Tuning a minibinder against a Gordonia WhiB regulator

Target sequence: MPKLPEWIADAPCSQADPELFFPEAHESRANVALAKRVCAACPVRQECLEWALDRGEKFGIYGGLTATQRRKVLRQRAKEAA

Starting minibinder, 83 residues: MSVRRVIRSFRRQFFRFARENLGFSEEEAERLWREILSATLKALRREGISDELESSEEKERLISRLRRNFEIEAARFLREKSS

Predicted complex (target, then binder):
């Protein structure tokens, strides 16, 4: 069970359907775009993204990024740290 | 491994965590669990997922779904307490 970060109560996704942020492999682009728009308005968006990156989340949308996009961020950071 | 077994294991971890790390009363933890479970079962029904998990990926996905629902519902619950 993950630790809940201090900012979690400020995340507006708590007012949306939780499944919006957990798309299926073949989820429609419209649903993903909607989730990203909710995240774009989130005051703790960057904190949410960093939290998911630190935990290596393999599923779901965090901080406006899909799992595939988060893997890309991690690869780029590893390259820059080398 | 069955869906029911995965959910039962997560529930045990949830109640331990809610008591020890969030300071929730038993009533608060039960309310939060009910929301997490409701969201999870609704999603499984929509996806037509039966009682059996056919791969380790399906198991990992179910655990991640439970975790995400926990995070979102806990945020909602904590927001209500702060308002």
């Amino acid at each position: 069970m993950p630790k809940l970060p201090e900012w979690i109560a400020d995340a507006p996704c708590s007012q949306a359907d939780p499944e919006l942020f957990f798309p299926e492999a073949h989820e429609s682009r419209a649903n993903v775009a909607l989730a990203k728009r909710v995240c774009a308005a989130c005051p703790v968006r960057q904190e949410c993204l960093e939290w998911a990156l630190d935990r290596g989340e393999k599923f779901g949308i965090y901080g406006g990024l899909t799992a595939t996009q988060r893997r890309k961020v991690l690869r780029q950071r590893a390259k820059e740290a080398a | 491994m069955s869906v029911r077994r995965v959910i039962r294991s997560f529930r045990r971890q949830f109640f331990r965590f809610a008591r020890e790390n969030l300071g929730f009363s038993e009533e608060e933890a039960e309310r939060l669990w009910r929301e997490i479970l409701s969201a999870t079962l609704k999603a499984l029904r929509r996806e037509g997922i039966s009682d059996e998990l056919e791969s380790s990926e399906e198991k990992e996905r179910l655990i991640s779904r439970l975790r995400r629902n926990f995070e979102i519902e806990a945020a909602r619950f904590l927001r209500e307490k702060s308002s």

The target is the transcriptional regulator WhiB from Gordonia sp. 852002-10350_SCH5691597, or possibly one domain of it. The site includes its N-terminal loop (Met1 to Leu4), a partly helical stretch from Ile8 to Glu24, and an aromatic and charged patch from Trp51 to Tyr62. The binder's first helix lies against the N-terminal loop, its second approaches target Glu19, and its third makes most of the contacts. Every structure and binding effect here is computed, and none has been measured.

Each candidate is compared with the reference, the best design up to that point. Substitutions always refer to the binder.

R65Y+F70I is predicted to bind far more weakly than the starting design. Binder Arg65 forms a salt bridge with target Glu19 and rests on target Phe22, while binder Phe70 covers the target's Met1 and Leu4. Tyrosine gives up the charge and isoleucine the broad ring, so either could be responsible. The candidate cannot be placed reliably, and the reference stays.

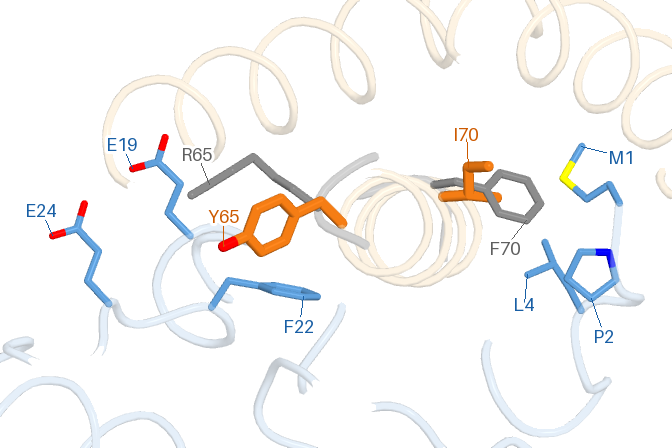
R65Y and F70I near target Met1, Leu4, Glu19 and Phe22, with old side chains gray, new ones orange and target residues blue. In every panel, a dashed line is a polar contact in that particular model; the description keeps to bonds found in a majority of the models.

With R65M+E71D, predicted affinity falls, and the binding geometry is uncertain. Methionine cannot keep the salt bridge to target Glu19. Binder Glu71 lies against target Trp51, pairs with target Arg55 and hydrogen-bonds to target Tyr62; aspartate has the same charge but may be too short to do the same. Neither is kept.

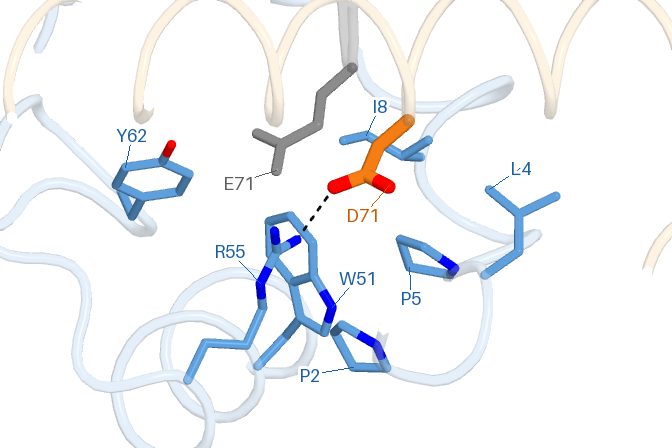
E71D near target Trp51, Arg55 and Tyr62.

A39N+R68W is predicted to be roughly neutral. Binder Asn39, like the alanine, only grazes the target. Binder Trp68 keeps the arginine's packing on target Phe22 and Tyr62, adds Pro18 and Phe21, and moves its hydrogen bond from the backbone of target Ile61 to that of Pro18. Binder Glu71 loses its hydrogen bond to target Tyr62, which may offset the extra packing. The reference is unchanged.

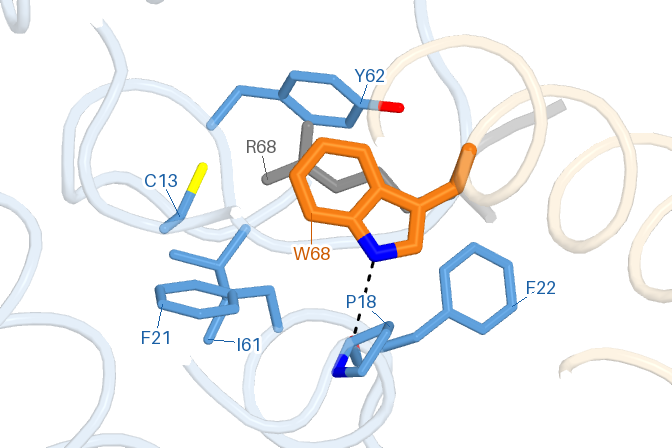
R68W among target Pro18, Phe21, Phe22, Ile61 and Tyr62.

For E60H+R76K, computed binding goes down sharply, with no dependable model of the complex. Histidine is a poor stand-in for binder Glu60 in its salt bridge with target Lys58. Lysine has fewer donors than binder Arg76, which hydrogen-bonds to the backbone of target Ser14 and Ala16. Either loss could matter, and both substitutions are dropped.

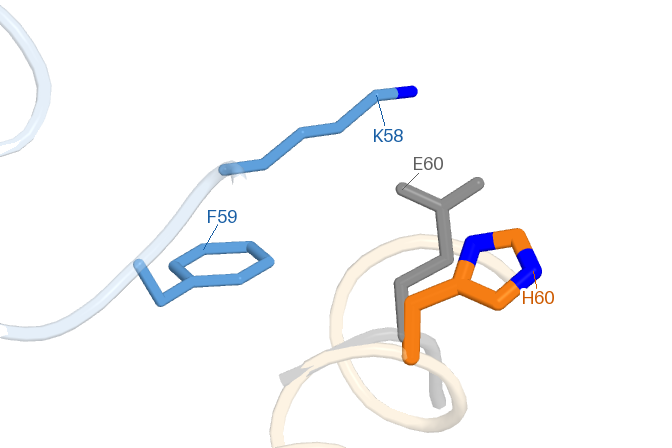
E60H near target Lys58 and Phe59, with the candidate laid onto the earlier design's pose.

Q13F+N69T ranks about level with the reference. Both binder positions go from marginal contact to packing, Phe13 on target Met1 and Thr69 on target Pro18, and binder Arg79 gains a hydrogen bond to target Ser14. The contacts do not explain why this brings no gain, and the pair is left behind.

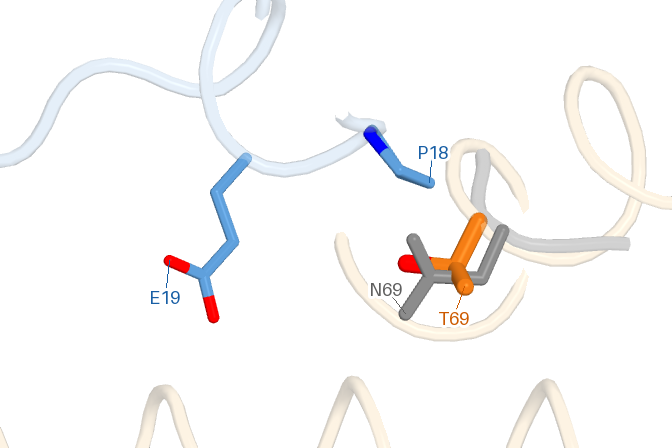
N69T beside target Pro18 and Glu19.

F17L+E57Y is predicted to bind more tightly. Binder Leu17 still touches target Met1 and Lys3, though it loses the phenylalanine's contact with Pro2. Binder Tyr57 packs against target Phe59, which the glutamate hardly reached, plausibly a better match for that nonpolar ring. Binder Asn21 also meets target Lys3, and binder Arg46 pairs with target Glu19. This candidate becomes the reference.

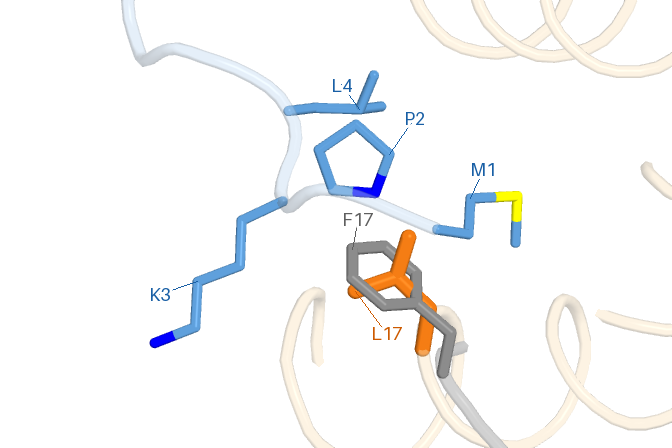
F17L beside target Met1, Pro2, Lys3 and Leu4.

F14A+N21D leaves predicted affinity about where it was. By now binder Phe14 only brushes target Met1, so alanine has little contact to lose. Binder Asp21 rests on target Lys3 as the asparagine did, without forming a salt bridge. The reference stays as it is.

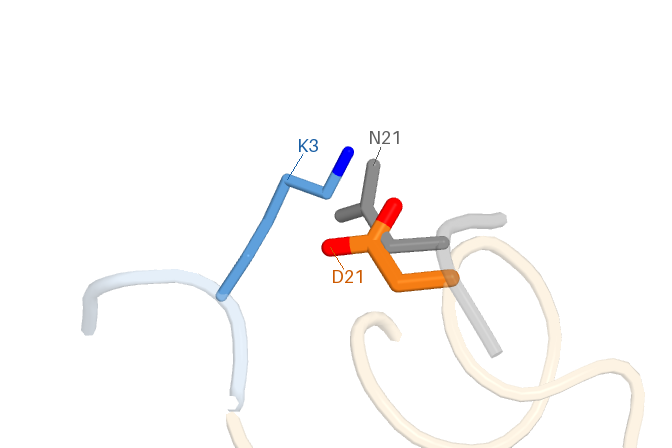
N21D next to target Lys3.

R61K+S64I is predicted to be strongly deleterious, and its position on the target is unresolved. In the reference, binder Arg61 and Ser64 both sit against target Phe22 and Phe59, and the arginine also pairs with target Glu24. Lysine lacks the flat guanidinium group that suits aromatic rings, and isoleucine may crowd a spot that fits serine. Both are discarded.

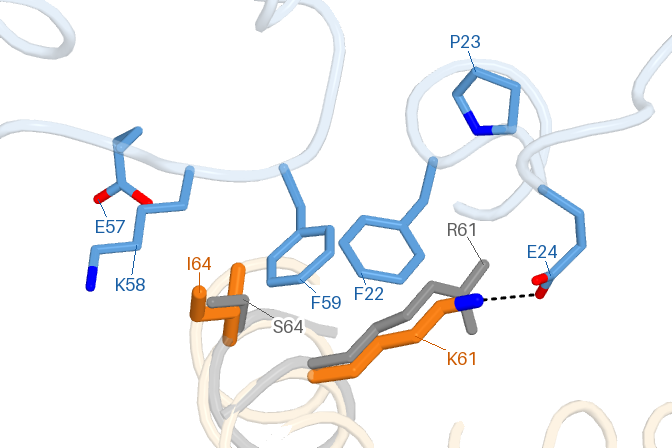
R61K and S64I near target Phe22, Glu24 and Phe59.

Y57I+E71R ranks worse than the reference. Binder Ile57 scarcely reaches target Phe59. Binder Arg71 packs on the target's Ile8, Trp51 and Tyr62, but loses the glutamate's salt bridge to Arg55 and hydrogen bond to Tyr62. The packing apparently cannot make up for the combined losses, and neither substitution is retained.

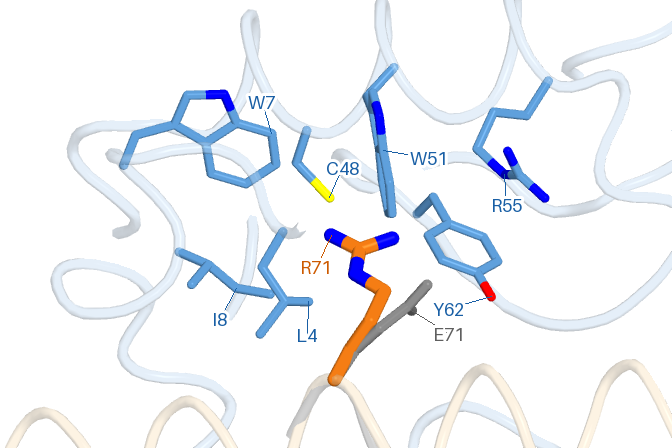
E71R among target Ile8, Trp51, Arg55 and Tyr62.

Computed binding goes down with N21L+Y57E. Binder Leu21 largely lets go of target Lys3, as does binder Leu17, and restoring glutamate at position 57 gives up the packing on target Phe59. That fits a useful role for the tyrosine, though the effects cannot be separated. The reference stands.

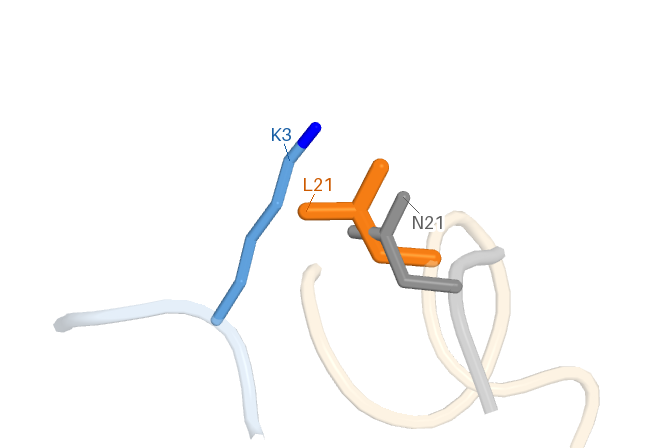
N21L next to target Lys3.

L22M+S64V is predicted to bind more weakly and yields no trustworthy placement. Methionine is a more flexible replacement for binder Leu22, which contacts target Leu4. Valine, like isoleucine earlier, brings a beta-branched side chain up to target Phe22 and Phe59, so crowding at binder position 64 is again a suspect. The pair is set aside.

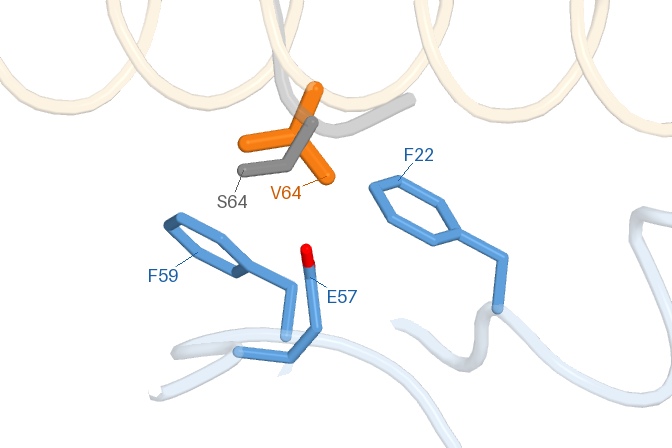
S64V near target Phe22 and Phe59.

With S64A+E73Q, predicted affinity rises. Binder Ala64 keeps the serine's contacts with target Phe22 and Phe59, and a small, nonpolar, helix-favoring residue plausibly suits those rings. Binder Gln73 settles against target Pro18, which the glutamate only skimmed, and removes a negative charge near an acidic part of the target. Both go into the new reference.

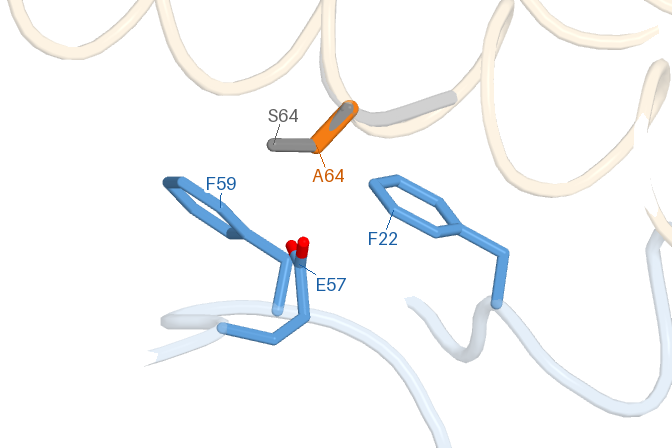
S64A near target Phe22 and Phe59.

L22F+R67E is predicted to be deleterious. Binder Phe22 still contacts target Leu4. Binder Glu67 touches target Pro2 and escapes the arginine's like-charge approach to target Arg55, but turns a salt bridge with target Glu57 into a likely repulsion. Binder Leu17 and Asn21 also slip off target Lys3. Neither substitution is carried forward.

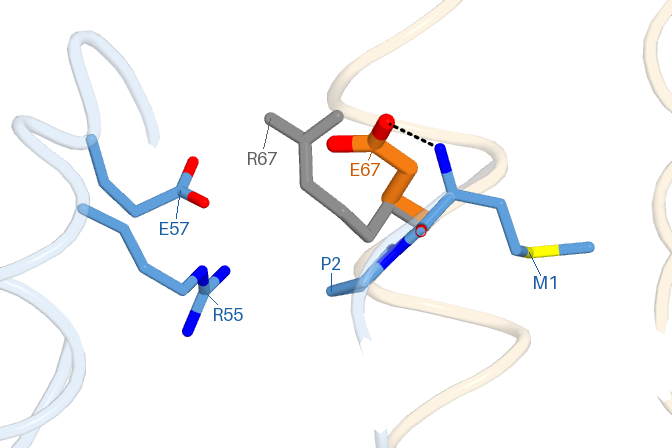
R67E near target Pro2, Arg55 and Glu57.

Computed binding goes up with N21D+A39R. Binder Asp21 stays on target Lys3 but loses the asparagine's hydrogen bond to the backbone of target Leu4. Binder Arg39 spans a gap that alanine could not, pairing with target Asp17 and packing on Pro18. Since N21D was part of a neutral pair earlier, the arginine is the likelier contributor, though it is not tested alone. The reference takes both.

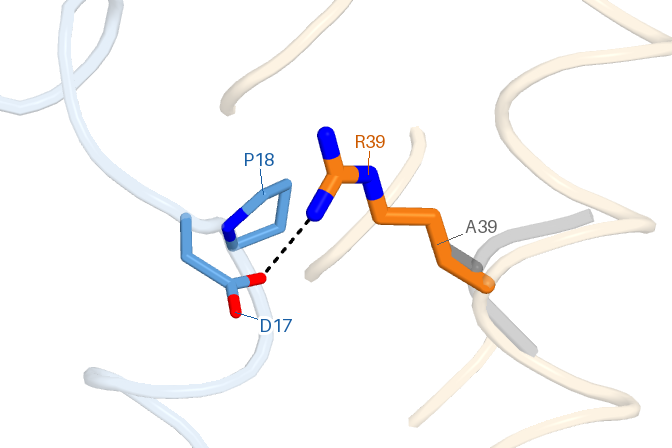
A39R beside target Asp17 and Pro18.

F14M+E71K is predicted to bind much more weakly. Binder Met14 remains at the fringe of target Met1. Binder Lys71 lies against the target's Leu4, Ile8, Trp51 and Tyr62, but forfeits the salt bridge to Arg55 and the hydrogen bond to Tyr62. A positive charge in these largely nonpolar surroundings, near an arginine, is the probable cost. The reference is kept.

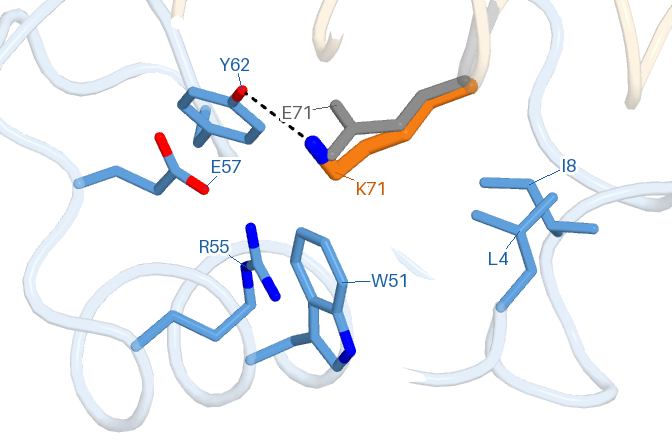
E71K among target Leu4, Ile8, Trp51, Arg55 and Tyr62.

F14A+R79Y is predicted to be beneficial. Binder Ala14 has as little contact with target Met1 as the phenylalanine had. Binder Tyr79 trades the arginine's packing and backbone hydrogen bond at target Ala9 for packing on target Gln15, and binder Arg67 now touches target Met1. The new ring contact may help, but the contacts give no clear explanation. Both substitutions are kept.

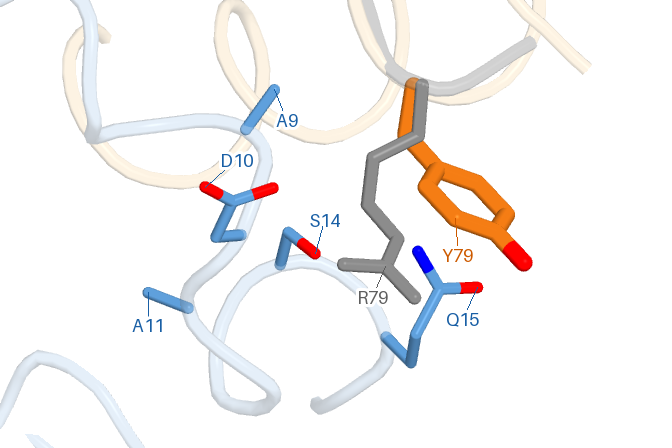
R79Y near target Ala9, Ser14 and Gln15.

That candidate is the best overall, carrying F14A+F17L+N21D+A39R+E57Y+S64A+E73Q+R79Y. It is predicted to bind far more tightly than the starting design, and its interface is modelled with confidence.

Final sequence: MSVRRVIRSFRRQAFRLAREDLGFSEEEAERLWREILSRTLKALRREGISDELESSYEKERLIARLRRNFEIQAARFLYEKSS

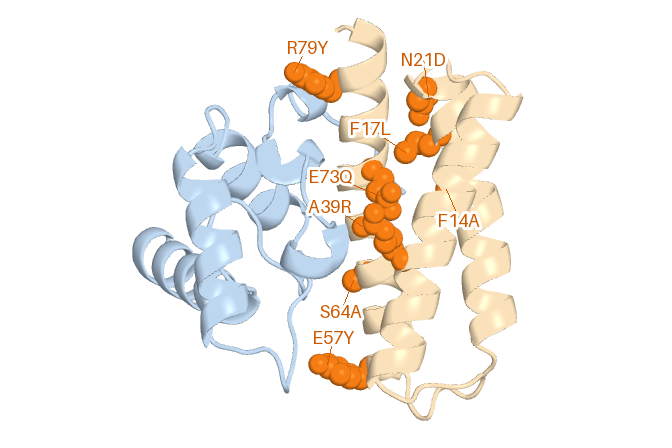
The final complex, with the target pale blue, the binder pale orange and side chains that differ from the start as orange spheres.

Since substitutions came in pairs, preferences at single positions are inferences. The predictions favor an interface carried by the binder's third helix, with an aromatic residue at 57, arginine at 61 and a small residue at 64 against the target's Phe22 and Phe59. Binder position 68 accommodates arginine or tryptophan against target Phe22 and Tyr62. Binder Phe10, Leu17, Leu22 and Phe70 give nonpolar cover to the target's N-terminal loop, while binder Gln73 and Tyr79 extend the packing to target Pro18 and Gln15.

They also favor matched charges: binder Arg39, Arg65 and Arg67 opposite target Asp17, Glu19 and Glu57, and binder Glu60 and Glu71 opposite target Lys58 and Arg55. What they suggest avoiding is beta-branched bulk at 64, charge reversal at 67 or 71, a shorter acid at 71, and loss of the positive charge at 65.